Scientist: An arginine in a loop of our target, a DUF4440 domain-containing protein from Pseudoalteromonas, stands out: the starting minibinder hydrogen-bonds to it along a stretch of backbone.

The target is: MMSKIKAQTLAQLIELERTLMSEEVRSNASRLNELLDERFIEVSADGRRFDKDNVLARLPKEQAKGRKPTFHNQDFEGRMLCADVAQLSYRGALRRIKGGQWHYSVRMSIWCLNSNQDWRLVYHQGTPCEAFQLSR

The starting binder is: GKIEYLKKYIFTIKLRNGDYPYAYRVYAYVIRDENGKLKLVLAIYDLDPDAYSLDVGDPRIPSIVILELKSGDLTEDEAKKIVKELLEA

Co-folded model of the target and the binder:
């Protein structure tokens, strides 16, 4: 049985996930570099693979273009895969254009502790899903 | 009720924010919905697929915006103006 995640650790990972999605961090390559593990990989819903270099080169430019999606992420769950590896799962809604319809997905992230005991994001993936009721 | 399609426009909006040019392909439909109300339905595709790091959805899936219209006479130029205002908000 995988170890139950401690409430403190879960809260920490949720806060890191929300920080990663913030305008401040997404527009700042130095802040992104601090949160992403060197081995970071993400896979888009259309099957495209991006690594850390891709994110650092592209995401701040996206934010500079004024592409600032609104995120509404809810229903976070966490579990420990091993002592220094955690999985965070949640339902996310995003809207790319003010007044537009939401895009809904189930999402997961894998966070790992490094040698300094800092959590770093190693993997992210979202899967489109049916619409769900947004919480407050 | 039936949805009636009255007009269809397809156009590209090109914008610049500082040194970063970008473009959108827009499909704009003027419809009468099943309740008889006039709507503008916009499907807006971002033409820069590399912009979606930290996967914020499939870039090939458009942003959908639905707006109420007072008249079915909307021109392509008027639709372009509406989209530019939405994108610049």

Colleague: That is target Arg96. The structures and binding effects we discuss are all computed rather than measured, so they may be mistaken.

Scientist: The first round changes the binder by p.Asn17Asp + p.Tyr20Leu + p.Asp50Ser + p.Pro59Glu. Asn17 hydrogen-bonds to target Ala64, Tyr20 lies against Lys61, Ala64 and Lys65, Asp50 salt-bridges Arg48 and Arg58, and Pro59 touches target Asp46. What happens?

Colleague: The predicted effect is negative, so the start remains the incumbent. The Ala64 bond and Asp50's bridges disappear, and Glu59 puts negative charge beside target Asp46. Poorer charge matching may contribute.

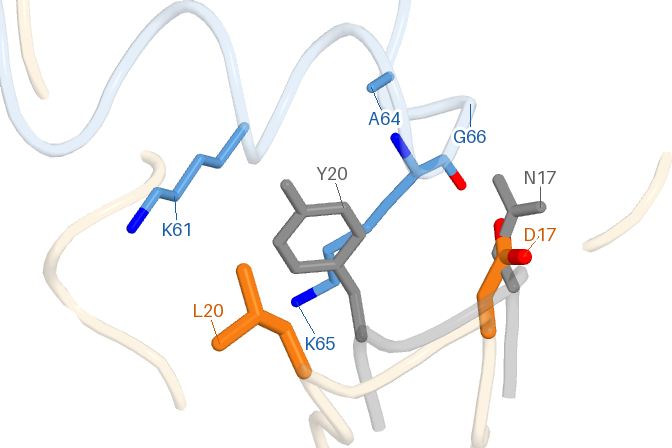
The p.Tyr20Leu + p.Asn17Asp mutations near target Lys61, Ala64 and Lys65, with old side chains gray, new ones orange and target residues blue. Dashes in these pictures mark polar contacts in a single prediction; only those that persist from model to model count as bonds in the text.

Scientist: What about p.Tyr24Leu + p.Ala51Val? Tyr24 hydrogen-bonds to target Arg67, and Ala51 rests against Glu62.

Colleague: The pair is predicted to destabilize the complex greatly. Val51 still meets target Glu62, but Leu24 has no hydroxyl and no lasting contact, and binder Tyr22 loses its bond to the Lys65 backbone. The hold on that target loop probably loosens.

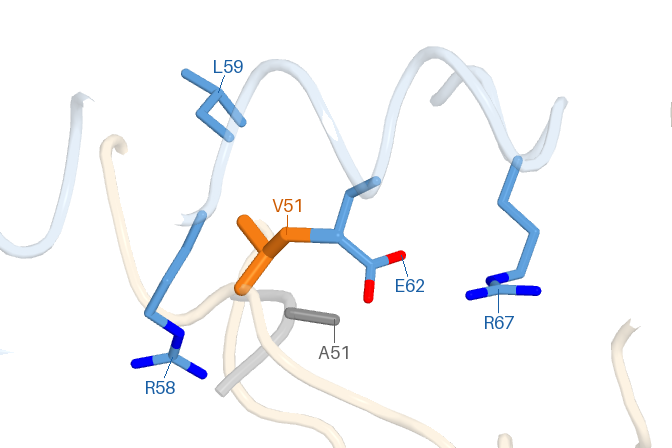
The p.Ala51Val mutation near target Arg58, Leu59 and Glu62.

Scientist: And p.Asp55Gly alone? This loop aspartate only grazes target Glu42, Arg107 and His124.

Colleague: It is computed to be favorable and becomes the incumbent. Glycine itself makes little contact, but neighboring binder Leu54 now reaches target His124. Removing a carboxylate near Glu42, or freeing the backbone, may let the loop settle better.

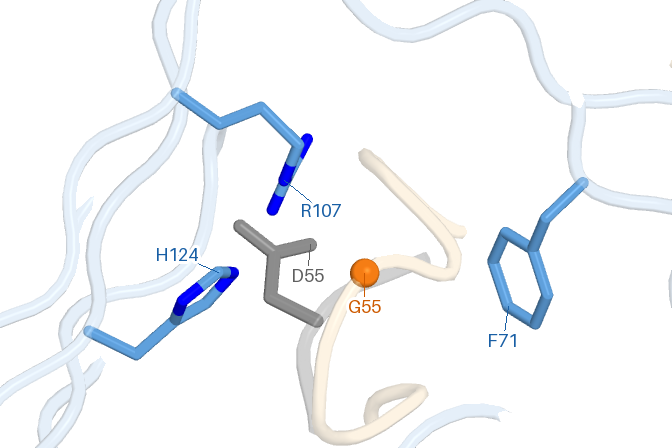
The p.Asp55Gly mutation near target Phe71, Arg107 and His124, with the old binder overlaid on the new pose.

Scientist: Next is p.Asn17Tyr + p.Ser53Ala + p.Asp58Glu + p.Pro59Ile. Asn17 bonds to target Ala64, Ser53 to Arg26 and Glu42, and Asp58's backbone to Arg96, while Pro59 makes little contact.

Colleague: This set is computed to be unfavorable. Those hydrogen bonds all vanish, and new backbone bonds elsewhere, to target Glu42 and His103, apparently fail to compensate.

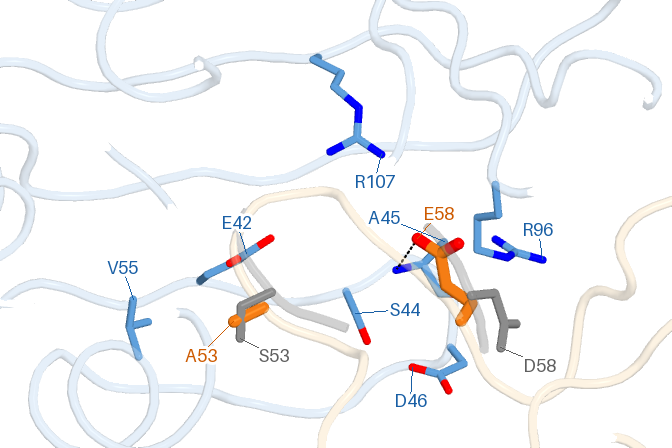
The p.Asp58Glu + p.Ser53Ala mutations near target Glu42, Asp46 and Arg96.

Scientist: How does p.Leu54Phe + p.Ile64Asn fare? Leu54 nestles among target Leu20, Phe40, Glu42, Val55, Leu59 and His124, and Ile64 pairs its strand backbone with Gln101.

Colleague: The predicted effect is strongly negative. Asn64 preserves the pairing, but Phe54 exchanges target Phe40, Val55 and Leu59 for Met21 and Leu121. The rigid ring may fit this largely hydrophobic pocket poorly, though the round doesn't separate the mutations.

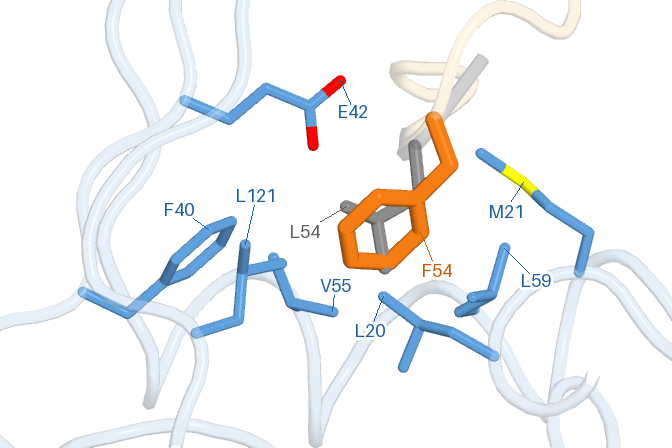
The p.Leu54Phe mutation among target Leu20, Met21, Phe40 and Leu121.

Scientist: Then comes p.Asn17Ile + p.Asp46Glu + p.Ala51Tyr + p.Leu54Gly. Asn17 bonds to target Ala64, binder Asp46 salt-bridges Arg67, Ala51 skims Glu62, and Leu54 occupies that pocket.

Colleague: Together they are predicted to destabilize the complex severely. The binder shifts, with Ile17 against target Gly66, Glu46 paired with Lys65 and Tyr51 against Glu62. Gly54 holds nothing, so emptying the pocket is a plausible cause.

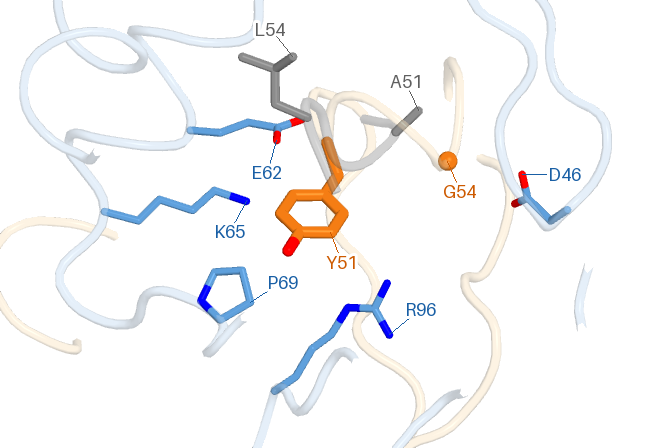
The p.Leu54Gly + p.Ala51Tyr mutations near target Glu62, Lys65 and Arg96, with the old binder overlaid on the new pose.

Scientist: What of p.Tyr52Phe + p.Ser53Asp + p.Gly55Trp + p.Arg60Glu? Tyr52 and Gly55 scarcely reach the target, Ser53 bonds to its Arg26 and Glu42, and Arg60 touches its Asp46.

Colleague: The combination is computed to be unfavorable. Trp55 spreads across target Leu20, Met21, Phe71 and nearby residues, and Asp53 salt-bridges Arg26. However, Glu60 disengages, and the loop loses backbone bonds to target Glu42 and Arg96. Added bulk may displace the loop.

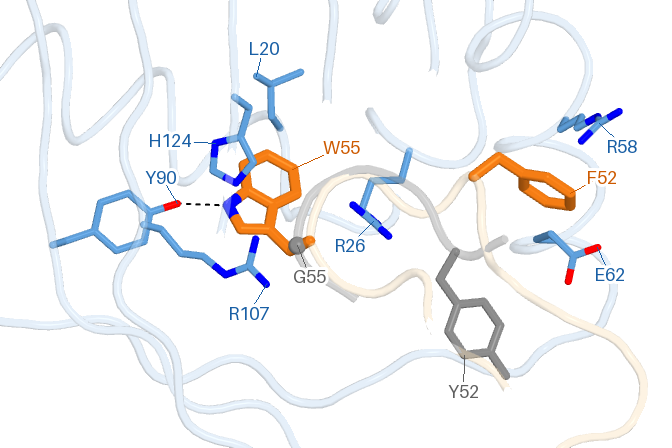
The p.Gly55Trp + p.Tyr52Phe mutations near target Leu20, Arg58, Tyr90 and His124.

Scientist: Round eight is p.Ser53Thr + p.Ile61Val + p.Ser63Asp + p.Glu68Pro. Ser53 has those same bonds, Ile61's backbone bonds to target Arg96, Ser63 touches Ile97, and Glu68 has no lasting partner.

Colleague: These are predicted to stabilize the complex, and all are carried forward. Thr53 gives up the target Glu42 bond but meets Phe50, Val61 reaches His103, and Asp63 salt-bridges Arg96 and hydrogen-bonds to His103. Pro68 stays out of contact. The added methyl and carboxylate plausibly suit their aromatic and basic neighbors, but neither is isolated.

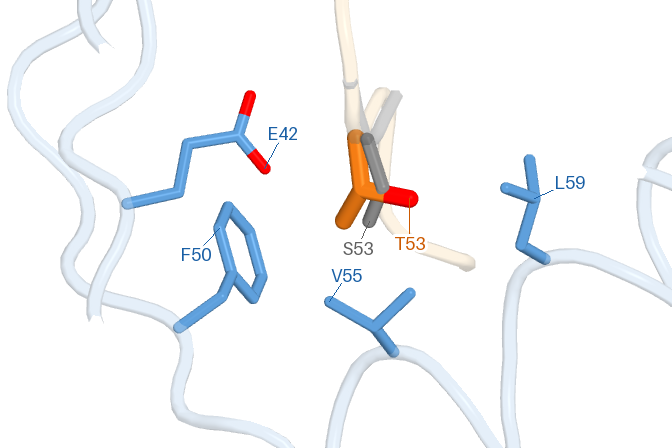
The p.Ser53Thr mutation near target Glu42, Phe50, Val55 and Leu59.

Scientist: And p.Asp58Tyr + p.Arg60Asn? Both old residues touch target Asp46, with Asp58 bringing like charges together.

Colleague: Here the predicted effect is negative. Tyr58 gains target Leu94, His103 and Pro128, but Asn60 makes little contact, and binder Leu54 loses packing against Glu42, Val55 and His124. Gains along this loop may come at the pocket's expense.

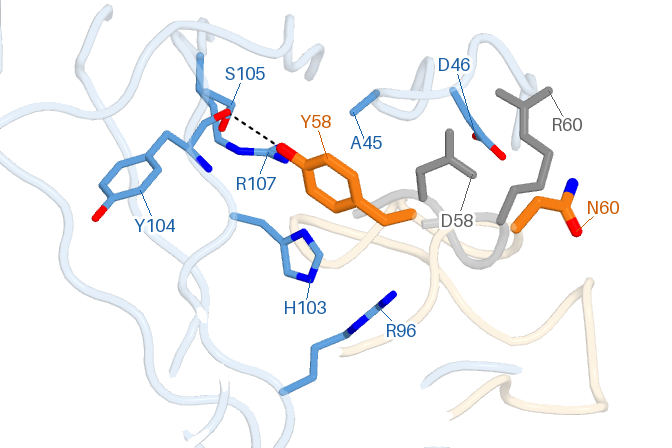
The p.Asp58Tyr + p.Arg60Asn mutations near target Asp46, Arg96 and His103.

Scientist: What about p.Asp46Ser + p.Asp58Arg? Binder Asp46 salt-bridges target Arg67, while Asp58 lies against target Ala45 and Asp46.

Colleague: They are predicted to destabilize the complex. Arg58 removes the like-charge pairing and touches target Pro128, but Ser46 offers Arg67 only a hydrogen bond, and binder Arg60 leaves target Asp46. Those losses may outweigh the relief.

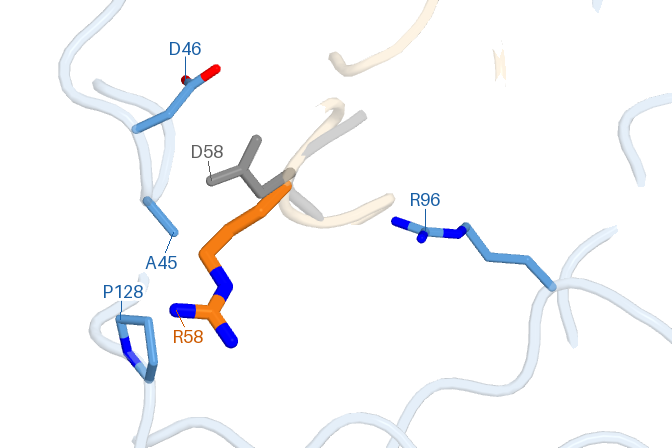
The p.Asp58Arg mutation near target Ala45, Asp46, Arg96 and Pro128.

Scientist: Now take p.Tyr20Phe + p.Ile44Thr + p.Asp48Ala + p.Val65Met. Ile44 rests on target Ile97 and Asp48 salt-bridges Lys65, while Tyr20 and Val65 make only glancing contacts.

Colleague: That is computed to be highly unfavorable. No reliable placement of the binder emerges, so there are no new contacts to explain it.

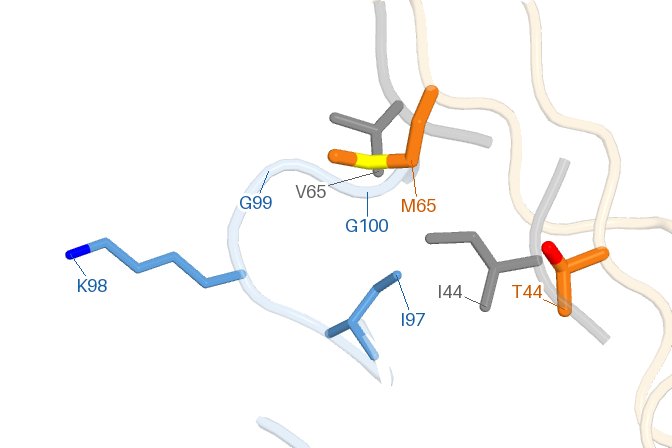
The p.Val65Met + p.Ile44Thr mutations with target Ile97, Lys98, Gly99 and Gly100.

Scientist: And p.Tyr20Glu + p.Val56Gly? Tyr20 brushes target Lys61 and Lys65, and Val56 touches Arg96 and bonds to it through the backbone.

Colleague: The predicted effect is positive, giving a new incumbent. Glu20 salt-bridges target Lys65, and Gly56 keeps the Arg96 bond, which needs no side chain. Binder Tyr22 gains contact with target Gly66, and Tyr24 bonds to the Arg67 backbone. Charge pairing, loop freedom or both could be responsible.

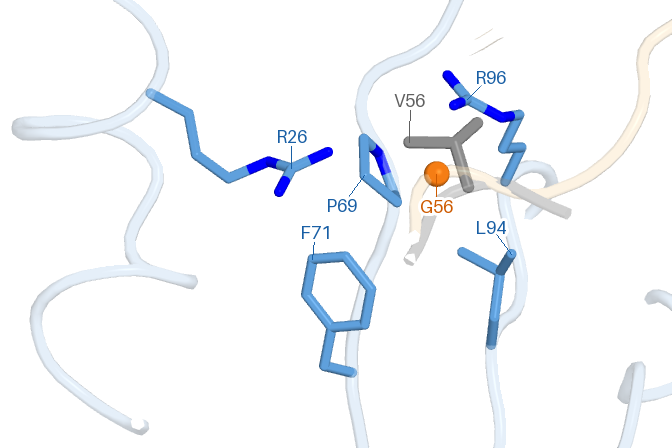
The p.Val56Gly mutation near target Phe71, Leu94 and Arg96.

Scientist: How about p.Ala51Ile + p.Asp58Thr? Ala51 now touches target Phe50, and Asp58 remains near target Asp46.

Colleague: The pair is predicted to destabilize the complex sharply. Ile51 moves to target Glu62, and Thr58 engages Leu94, Arg96 and His103, but the recent Tyr22 and Tyr24 contacts disappear. Every enlargement of binder Ala51 so far accompanies a large setback, suggesting limited room, although other mutations always come along.

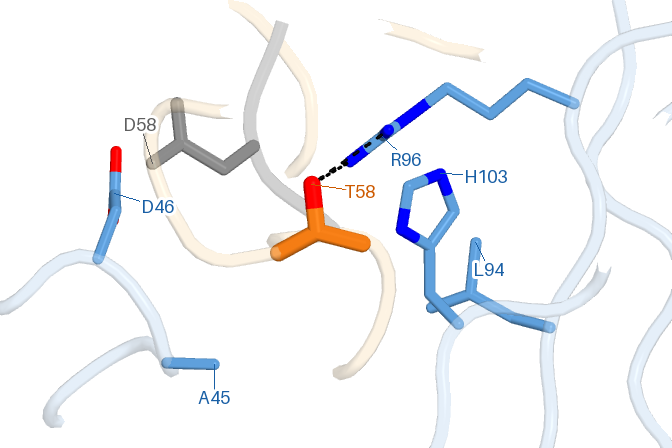
The p.Asp58Thr mutation near target Asp46, Leu94, Arg96 and His103.

Scientist: What does p.Leu54Gln do alone? Leu54 contacts target Leu20, Val55, Leu59 and His124, with backbone bonds to Arg26 and Glu42.

Colleague: It is computed to be strongly unfavorable. Of those partners, glutamine keeps only Leu59 and Arg26. It is roughly leucine's size, so the likely problem is a polar amide in hydrophobic surroundings.

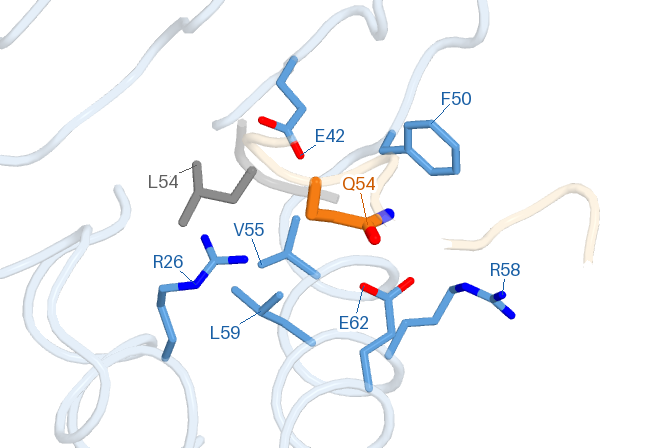
The p.Leu54Gln mutation near target Arg26, Glu42, Val55 and Leu59.

Scientist: And p.Leu54Lys, replacing the same pocket contacts?

Colleague: A large negative effect is predicted. Lysine merely grazes target Arg26 and Phe71. Burying a charge means stripping away its water, which probably keeps it out despite nearby target Glu42.

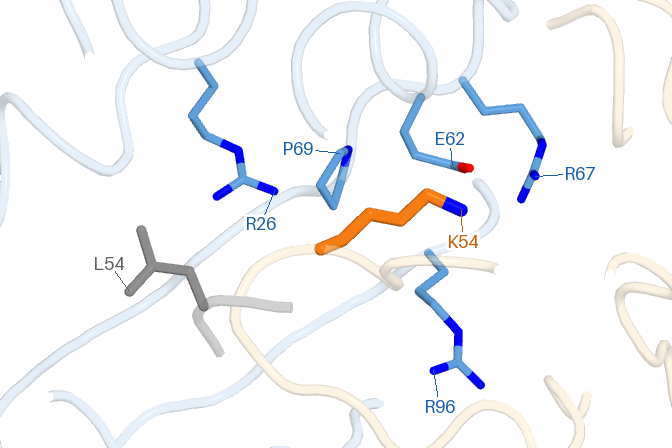
The p.Leu54Lys mutation near target Arg26, Glu62 and Arg96, with the old binder overlaid on the new pose.

Scientist: Next is p.Asp63Tyr + p.Ala89Trp. Asp63 touches target Ile97 and bonds to His103, and Ala89's backbone bonds to Arg67.

Colleague: They are computed to be unfavorable. Tyr63 bonds to target Arg96 and lies against Ile97 and His103, but the His103 hydrogen bond goes. Trp89 finds no lasting partner, and binder Glu20 loses its salt bridge. The extra packing apparently cannot repay these losses.

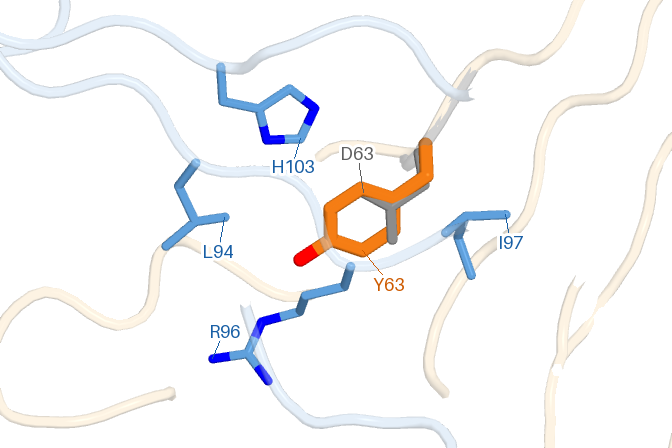
The p.Asp63Tyr mutation near target Leu94, Arg96, Ile97 and His103.

Scientist: What about p.Pro21Ser + p.Ala23Ser + p.Arg60Gly + p.Val83Ala? Pro21's backbone bonds to target Lys65, Arg60 salt-bridges target Asp46, and the others lack stable contacts.

Colleague: This round is predicted to destabilize the complex. None of the new residues keeps hold of the target. Losing those polar links may explain it, though changes within the binder's fold could also matter.

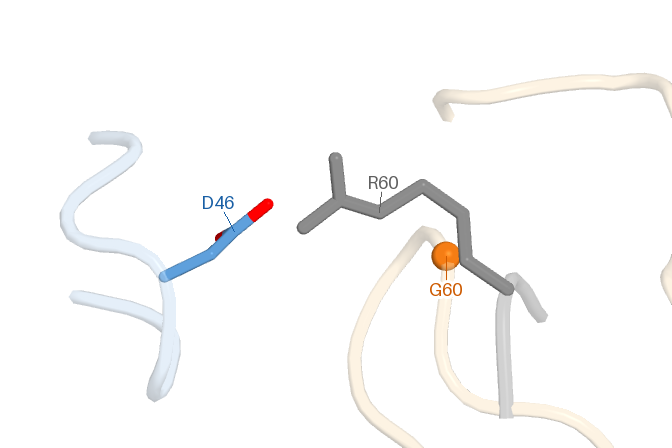
The p.Arg60Gly mutation beside target Asp46.

Scientist: And p.Asp50Tyr? Asp50 salt-bridges target Arg48 and Arg58.

Colleague: Its predicted effect is negative. Tyrosine lies against both arginines but cannot balance their charge, and binder Glu20, Tyr22 and Tyr24 lose interactions too. As the serine in round one also hints, this spot seems to prefer an acid.

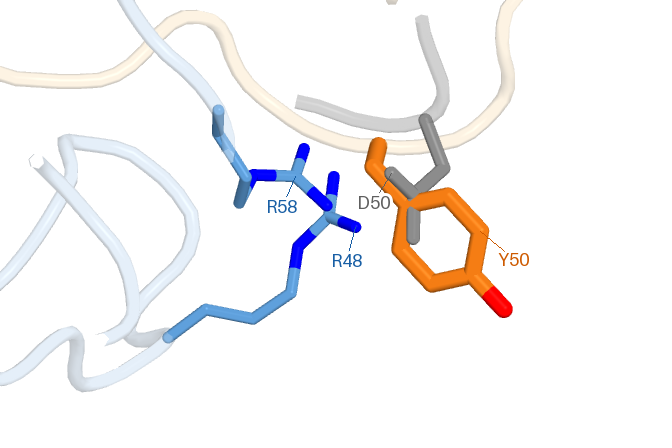
The p.Asp50Tyr mutation beside target Arg48 and Arg58.

Scientist: Which design is best overall?

Colleague: The incumbent from round twelve, carrying p.Tyr20Glu + p.Ser53Thr + p.Asp55Gly + p.Val56Gly + p.Ile61Val + p.Ser63Asp + p.Glu68Pro. It is computed to be far more favorable than the start, with a confidently modelled interface.

Its sequence is: GKIEYLKKYIFTIKLRNGDEPYAYRVYAYVIRDENGKLKLVLAIYDLDPDAYTLGGGDPRVPDIVILPLKSGDLTEDEAKKIVKELLEA

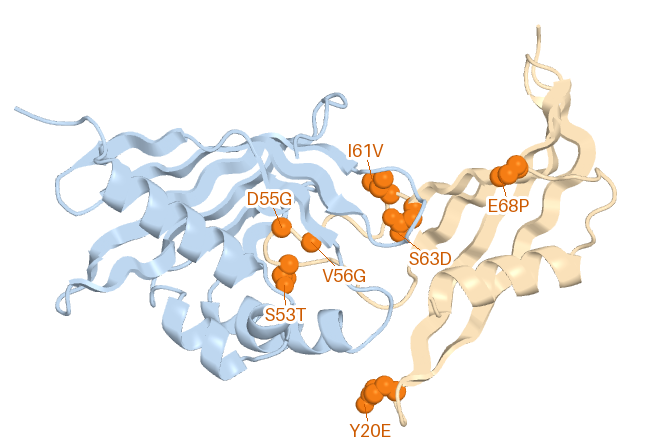
The whole final complex, with the target pale blue, the binder pale orange and side chains that differ from the start as orange spheres.

Scientist: So what does this target want from a binder?

Colleague: The predictions most clearly favor leucine at binder position 54, against target Leu20, Val55, Leu59 and His124. They favor compact residues around it: glycine at 55 and, on evidence from combined mutations only, Ala51, Thr53 and Gly56.

Around that core they favor complementary charges: binder Asp50 facing target Arg48 and Arg58 and, less certainly, Glu20 facing Lys65, Asp63 near Arg96 and His103, and Arg60 facing target Asp46. Binder Tyr22 and Tyr24 hold the target loop from Lys65 to Arg67, while hydrophobic Ile44 and Val65 cover target Ile97.

They disfavor polar or charged replacements for Leu54, giving up the acid at 50, and bulky loop residues that gain contacts of their own while disturbing the pocket or the backbone hydrogen bonds.